# Designing a minibinder against the Candida protein PBDC1 homolog

The target is the protein PBDC1 homolog from Candida.

Target sequence: MSEFIVGGQAIDPEKAENMEEIEMQFAVKAVHQAETYWSLLEKVPGSQLRLTKYDDDIFSKLLLDFPEFKEKSAAASINEDEMKSSQGKAKWRSFIESFSDIEEFNFGTLLRLKADQEYGQDTTMFAVRMQFYAIEIARNRYGLNDWIYESAKKNAEK

Starting minibinder sequence: MKRLFLLLARILIKRLESIPPEDLDFFDMIELRYAYRVFVELEKQGDEDSRKAYRQAKEALEKVERKLNQ

Predicted structure:
Amino acid sequence: MSEFIVGGQAIDPEKAENMEEIEMQFAVKAVHQAETYWSLLEKVPGSQLRLTKYDDDIFSKLLLDFPEFKEKSAAASINEDEMKSSQGKAKWRSFIESFSDIEEFNFGTLLRLKADQEYGQDTTMFAVRMQFYAIEIARNRYGLNDWIYESAKKNAEK
Amino acid sequence: MKRLFLLLARILIKRLESIPPEDLDFFDMIELRYAYRVFVELEKQGDEDSRKAYRQAKEALEKVERKLNQ
């Protein structure tokens, strides 16, 4: 018996082959999403970006569920251990599921732990899409990502 | 694409080592789902970085399977 759990389901070998192909596309899409987002931040100041048509609702809910995000320092540096604590997981799951109508709300993506750092081995965590939206919308509204645009502009002037 | 893909792989391999043996939660299931996808993709690559990540992912997945069978 060689059953694997994928998405919380036991796998039929025939279904596993089809799911494997579909699921491989999702992993590539997570990387592509992170690359696309970074490219956008290089082209437009983050403070001028909208990430979804629900950005206001997402940001309002973030501040309601996680009042510490009223301070930009909470968005600037994410404490991974707190997010993955028992309490953190419960609060983030509730937040994520309140946006279940948003397409791909529970997909995986890459999140930088600190707004002043690039994606890298010690600077990045795997996150759920709605966590990414909440945190990156806050970072953008607080101007914490604008340095990416300014850095790209300086490099292009060389 | 390749560098961020290897980054994703390394992050998920490390997370596999932290997955509890019982009662996979909402986040564990998503992480395991993506870790398995990455494992399959790594198997197809031929470069040394991908082969190293593949071996690490295989070892991590086998540990998870043993814990789930306890």

All structures and binding effects described here are computed predictions, not experimental measurements.

## Binder helix 1 and the target surface around Tyr119

The starting design is the first template, meaning the best design so far, against which a variant is compared. The first variant is L7E/L68N. Binder Leu7, in helix 1, rests against target Tyr119, Gly120, Gln121 and Thr124, while Leu68, in helix 3, only grazes target Ile5. The modelled interface deteriorates sharply, and the binder can no longer be placed reliably. Putting a carboxylate into the packed site of Leu7 is the likelier cause, although the two substitutions are not separated.

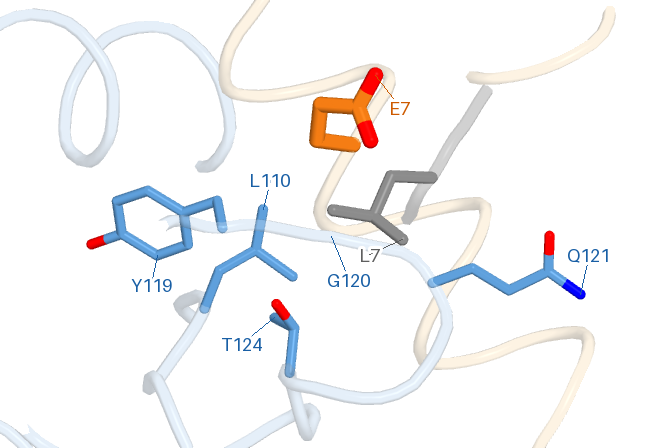
L7E, laid onto the template's pose, near target Leu110, Tyr119, Gly120, Gln121 and Thr124, with the old side chain gray, the new one orange and target residues blue. Throughout, dashed lines are the polar contacts of just the one model drawn; the discussion ignores those that don't recur across predictions.

In L4V/R10A/L32A/R37Q, two substitutions fall in each of the first two helices. Binder Leu4 contacts target Glu35 and Tyr119, Arg10 brushes target Gln121, and Leu32 has no lasting partner. Binder Arg37 lies against target Glu23 and Phe26, forming both a salt bridge and a backbone hydrogen bond with Glu23. The combination is predicted to impair binding and leaves the docking uncertain. Valine's shorter reach or the loss of the salt bridge could contribute, but neither can be singled out.

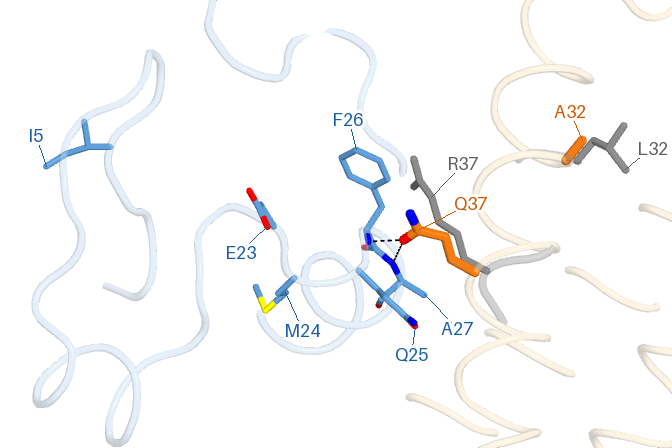
R37Q and L32A, shown with target Ile5 and the stretch from Glu23 to Ala27.

L4F/I11V enlarges binder Leu4, which lies against target Glu35 and Tyr119, and trims binder Ile11, which sits on the target strand formed by Thr124, Met125 and Phe126. Predicted binding is essentially unchanged, so the template stays. Phe4 adds target Ala34 to its partners, and Val11 keeps those of isoleucine. Elsewhere, some helix 1 contacts shift, and binder Arg37 loses its salt bridge. Both positions seem to allow some variation in nonpolar shape, at least as a pair.

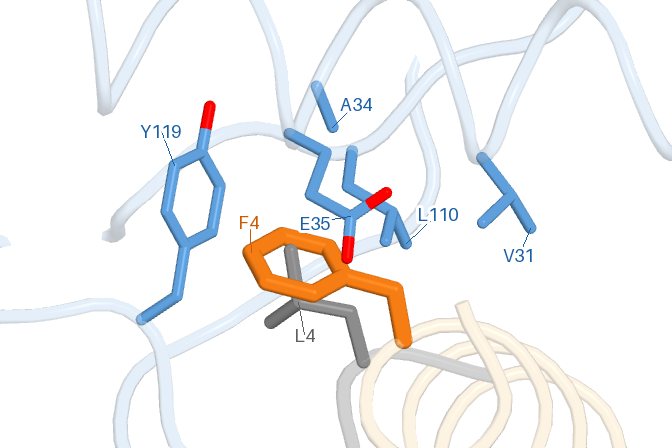
L4F, shown with target Val31, Ala34, Glu35, Leu110 and Tyr119.

## The middle of helix 1 and the start of helix 2

Binder Phe26, at the start of helix 2, leans on target Arg93 and Ile96. F26W gives it a larger ring. The modelled interface deteriorates, with no dependable placement of the binder. The indole may be hard to accommodate in this template, but there are no reliable contacts to show why.

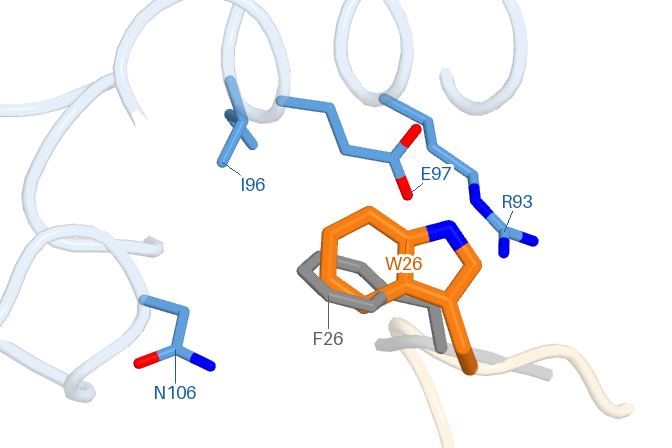
F26W, shown with target Arg93, Ile96, Glu97 and Asn106.

I13T puts a small polar side chain in place of binder Ile13, a helix 1 residue with no persistent target contact. This is predicted to improve binding, and the variant becomes the template. Thr13 also stays clear of the target. Nearby, binder Arg10 settles against target Gln121 as Leu7 leaves it, and binder Ile11 parts from target Met125. The contacts do not explain the gain, which may come indirectly from how helix 1 sits.

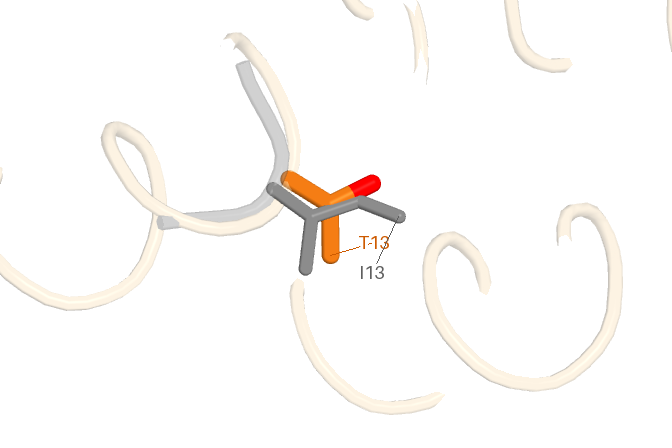
I13T, with no target residue near enough to be drawn.

The next variant is R15W/F26W. Binder Arg15 presses against target Lys84, placing two positive charges together, and binder Phe26 still contacts target Arg93 and Ile96. The modelled interface improves, and both substitutions are carried forward. Trp15 has no lasting target partner, while Trp26 keeps the phenylalanine's contacts and reaches target Asn106. Binder Asp28 gains a salt bridge to target Lys89, and binder Ile11 loses touch with target Phe126.

Removing Arg15 plausibly relieves repulsion from this basic patch of the target. Since F26W alone was unfavorable before I13T was adopted, the effect of Trp26 appears to depend on context, and neither tryptophan can take the credit by itself.

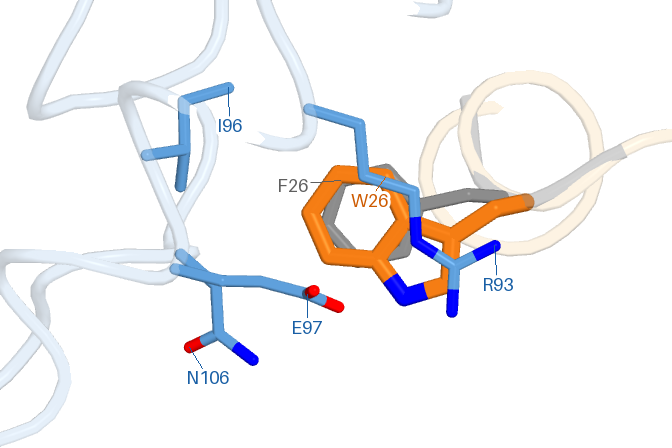
F26W in the R15W/F26W variant, shown with target Arg93, Ile96, Glu97 and Asn106.

Binder Ile11 now contacts only target Thr124, and I11M replaces it with a longer, more flexible side chain. The substitution is predicted to impair binding. Met11 reaches target Leu110, Thr124, Met125 and Phe126, yet binder Leu7 loses target Tyr119, Arg10 loses target Gln121, and the salt bridge from Asp28 to target Lys89 disappears. The longer chain may push the binder out of position, so a local gain in contact need not help the whole interface.

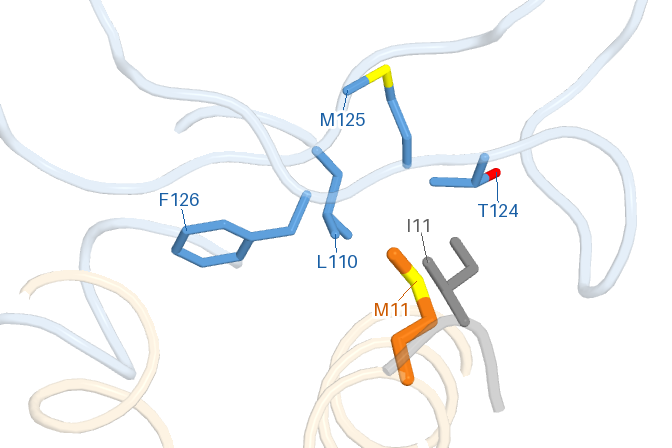
I11M, shown with target Leu110, Thr124, Met125 and Phe126.

## Packing and charge along both helices

L7Q/F27E makes two nonpolar positions polar. Binder Leu7 lies on target Tyr119, Gly120 and Thr124, and binder Phe27 nestles among target Lys89, Trp92, Arg93, Ile96 and Val128. Predicted binding is severely impaired, and no convincing complex emerges. Although the Phe27 site includes basic residues, it probably needs a ring against its nonpolar surfaces more than a complementary charge. Gln7 may add to the damage.

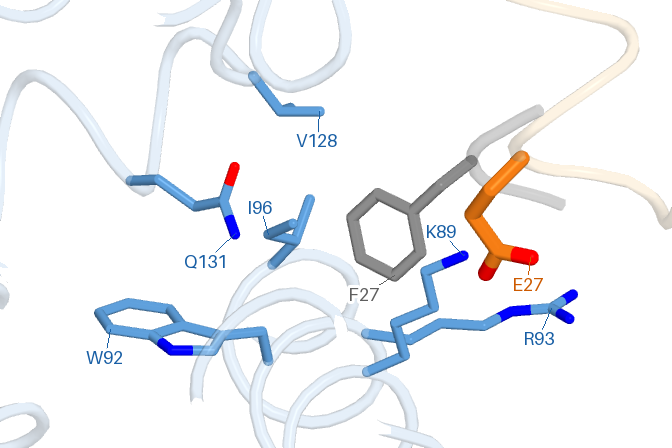
F27E, laid onto the template's pose, with target Lys89, Trp92, Arg93, Ile96, Val128 and Gln131.

V38A shortens binder Val38, a helix 2 residue in faint contact with target Ala27. The modelled interface deteriorates. Ala38 keeps the same faint contact, and binder Leu4 and Arg33 even pick up target Val31 and Glu23, respectively. These changes do not account for the result; valine may help support the binder's own fold.

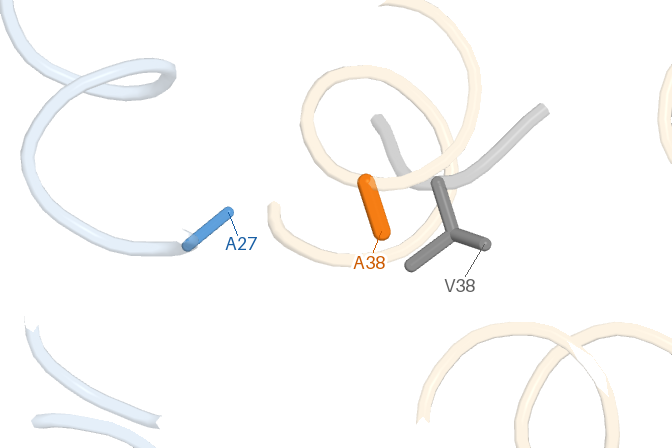
V38A, shown with target Ala27.

D28Y exchanges binder Asp28, which forms a salt bridge with target Lys89, for a neutral aromatic residue. A large loss of binding is predicted, and the binder's position becomes uncertain. This single substitution shows that the position matters. The lost charge pairing is a likely reason, though the bulk of tyrosine, or the loss of an aspartate that can stabilize the start of a helix, could also contribute.

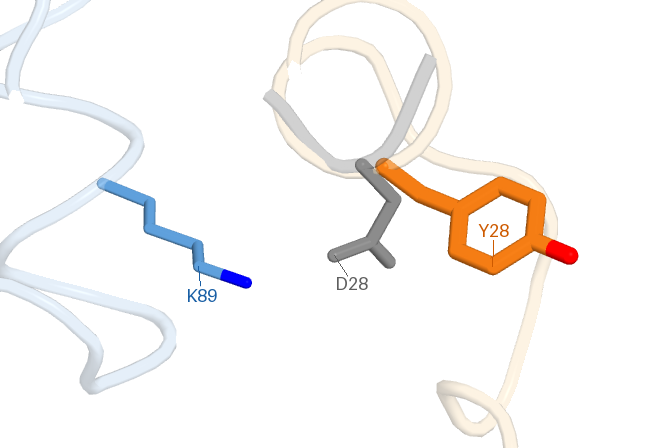
D28Y, laid onto the template's pose, beside target Lys89.

## The binder's amino terminus and the target helix around Val31

L4M/F5K/I11L/K44P alters four binder residues. Leu4 contacts target Ala34, Glu35 and Tyr119, Phe5 covers target Val31, Ile11 meets target Thr124, and Lys44 skims target Met24. The modelled interface deteriorates greatly, with no trustworthy docking. Lysine is a poor chemical match for a valine surface, and proline could disrupt helix 2. Either might mask the effects of the two milder substitutions.

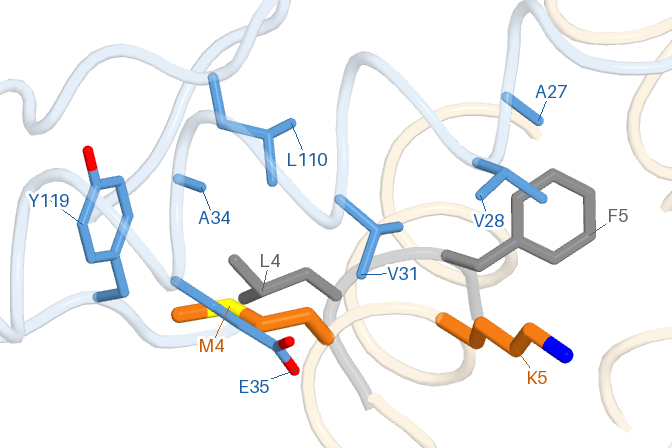
L4M and F5K, shown with target Ala27, Val28, Val31, Ala34, Glu35, Leu110 and Tyr119.

In L4F/L7K/R10G/D28S, binder Leu4 and Leu7 are the residues that flank target Tyr119. Binder Arg10 hydrogen bonds to target Gln121, and Asp28 pairs with target Lys89. This set is predicted to impair binding heavily and gives no settled arrangement of the two proteins. Phe4 was tolerated alongside Val11, so suspicion falls more on the charge at position 7, the helix-weakening glycine and the lost salt bridge.

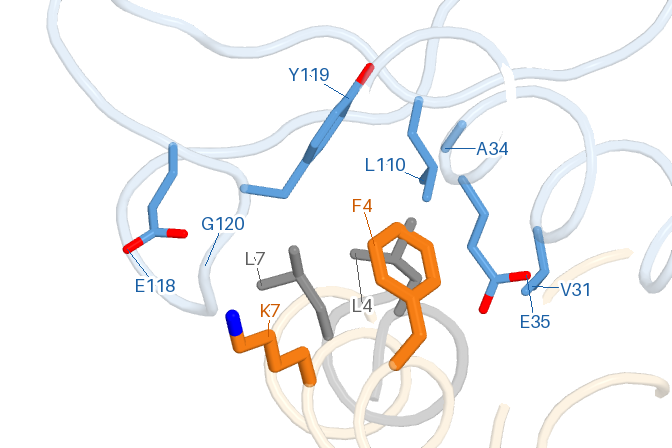
L4F and L7K, shown with target Val31, Ala34, Glu35, Leu110, Glu118, Tyr119 and Gly120.

L4E/D28N/E41R/K44V changes the charge at four binder positions. Leu4 sits against target Ala34, Glu35 and Tyr119, Asp28 pairs with target Lys89, Glu41 touches target Val28, and Lys44 lies at the edge of target Met24. The modelled interface deteriorates markedly, and the binding mode is unresolved. Glu4 would bring a negative charge next to target Glu35, and Asn28 cannot form a salt bridge, but the individual costs are unknown.

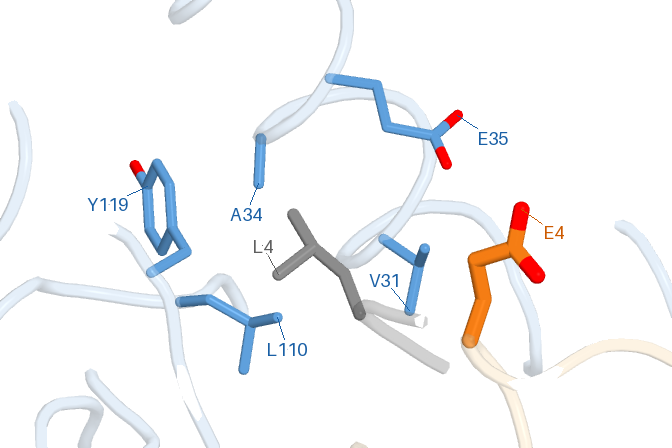
L4E, shown with target Val31, Ala34, Glu35, Leu110 and Tyr119.

## The target surface around Glu23 and the loop at Gln121

In the current template, binder Arg37 makes only glancing contact with target Glu23 and Ala27. R37Y replaces it with an aromatic side chain. The modelled interface improves greatly, and this variant becomes the template. Tyr37 lies against target Phe26, while binder Tyr34 gives up its contact with target Ala27. A ring resting on the target's phenylalanine probably offers firmer packing than a flexible arginine that has lost its salt bridge.

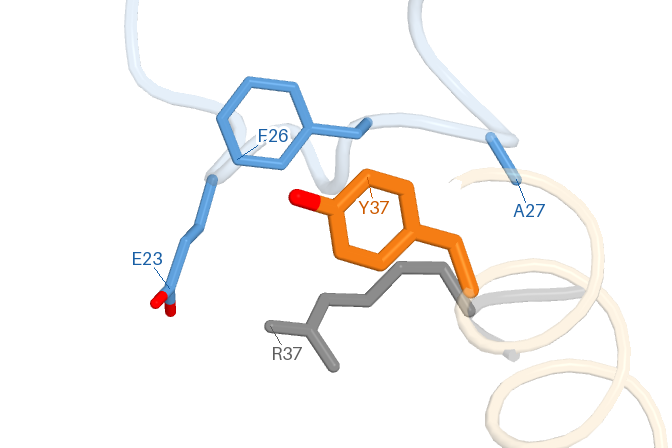
R37Y, shown with target Glu23, Phe26 and Ala27.

E43K reverses the charge of binder Glu43, a helix 2 residue without a consistent target partner. Predicted binding holds about level, and the substitution is not kept. Lys43 does reach target Glu17 and forms a salt bridge. Such a pair at the rim may add little because water competes for both charges.

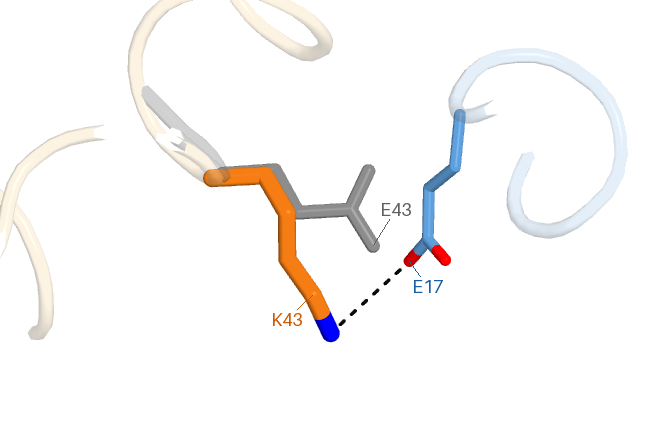
E43K, shown with target Glu17.

Binder Lys14, in helix 1, likewise has no regular contact with the target. K14R keeps its charge and extends its reach. The modelled interface neither improves nor deteriorates appreciably, so the template is retained. Arg14 just reaches target Gln121 and Asp122, apparently too loosely to matter.

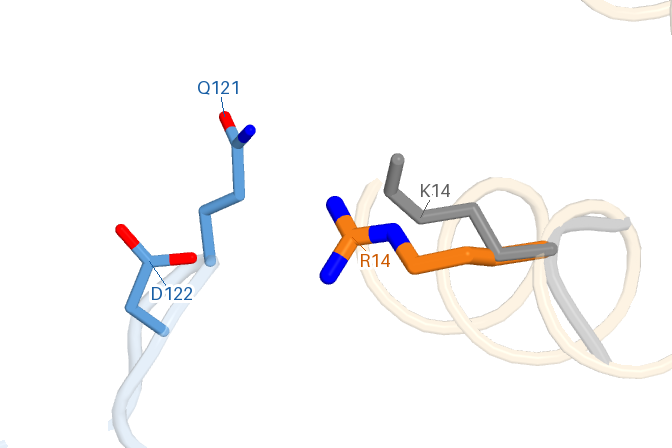
K14R, shown with target Gln121 and Asp122.

L7I/K14R/I30L/E41Y combines that substitution with three others. Binder Leu7 contacts target Tyr119, Gly120 and Thr124, Lys14 has no stable partner, Ile30 rests on target Phe126, and Glu41 touches target Val28. Together they are predicted to improve binding, and all four are adopted.

Ile7 keeps target Tyr119 and Gly120 and trades Thr124 for Gln121. Arg14 now hydrogen bonds to the backbone of target Gln121 and forms a salt bridge with Asp122. Leu30 stays on target Phe126, and Tyr41 spans target Met24 and Val28, a nonpolar surface that should suit a ring better than a carboxylate. Elsewhere, binder Phe5 and Trp26 gain target Val28 and Val128, respectively, while binder Leu8, Trp26 and Tyr34 lose target Phe126, Ile96 and Phe107. Because K14R alone was neutral, the gain probably needs at least one of the other substitutions, but none is isolated.

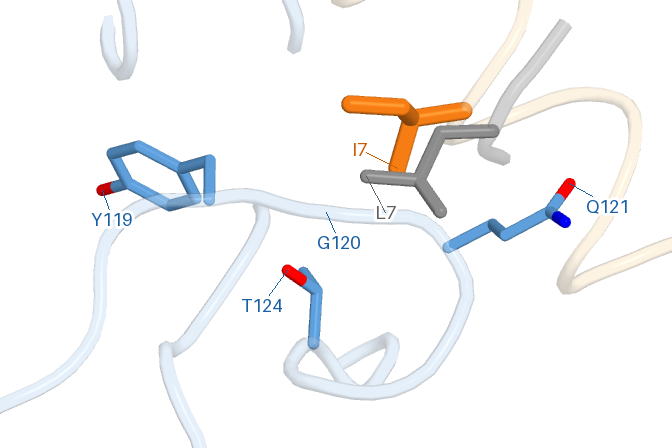
L7I, shown with target Tyr119, Gly120, Gln121 and Thr124.

## What the predictions favor against this target

The best design carries L7I/I13T/K14R/R15W/F26W/I30L/R37Y/E41Y. Its interface is modelled with confidence, and it is predicted to bind far better than the starting design.

Final sequence: MKRLFLILARILTRWLESIPPEDLDWFDMLELRYAYYVFVYLEKQGDEDSRKAYRQAKEALEKVERKLNQ

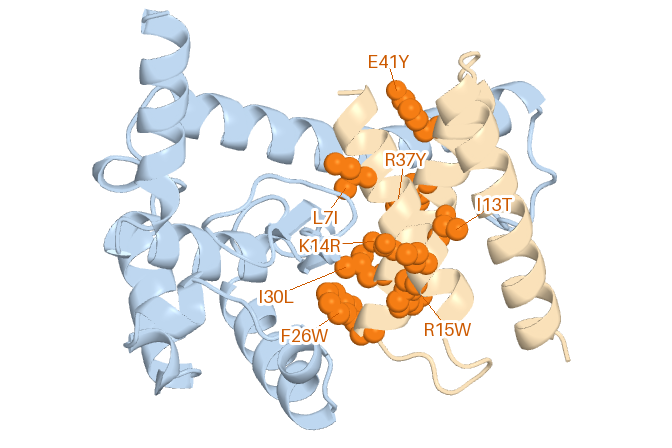
The whole final complex, with the target pale blue, the binder pale orange and the side chains that differ from the start as orange spheres.

Along binder helix 1, the predictions favor nonpolar side chains: leucine or possibly phenylalanine at position 4 and leucine or isoleucine at 7, beside target Tyr119, with Phe5 against target Val28 and Val31. Position 11 suits a compact branched residue on target Thr124 better than methionine. Every variant with a polar or charged residue at 4, 5 or 7 fares much worse, although each also carries other substitutions.

Along binder helix 2, the predictions favor aromatic packing. Phe27 occupies the site around target Trp92, Ile96 and Val128, with Trp26 beside it in a context-dependent role. Tyr34 contacts target Phe26 and Phe126 and hydrogen bonds to the backbone of Gly108, a role that no variant tests. Tyr37 on target Phe26 is the clearest single gain, and Tyr41 extends the packing to target Met24 and Val28.

Near target Lys84 and Lys89, the predictions favor acidic binder residues, particularly Asp28, and suggest avoiding a positive charge at position 15. Arg14 can pair with target Asp122 in the right setting, whereas a salt bridge to target Glu17 brings no evident benefit. Shrinking binder Val38 is disfavored despite its scant target contact, and glycine or proline within the contacting helices is probably best avoided.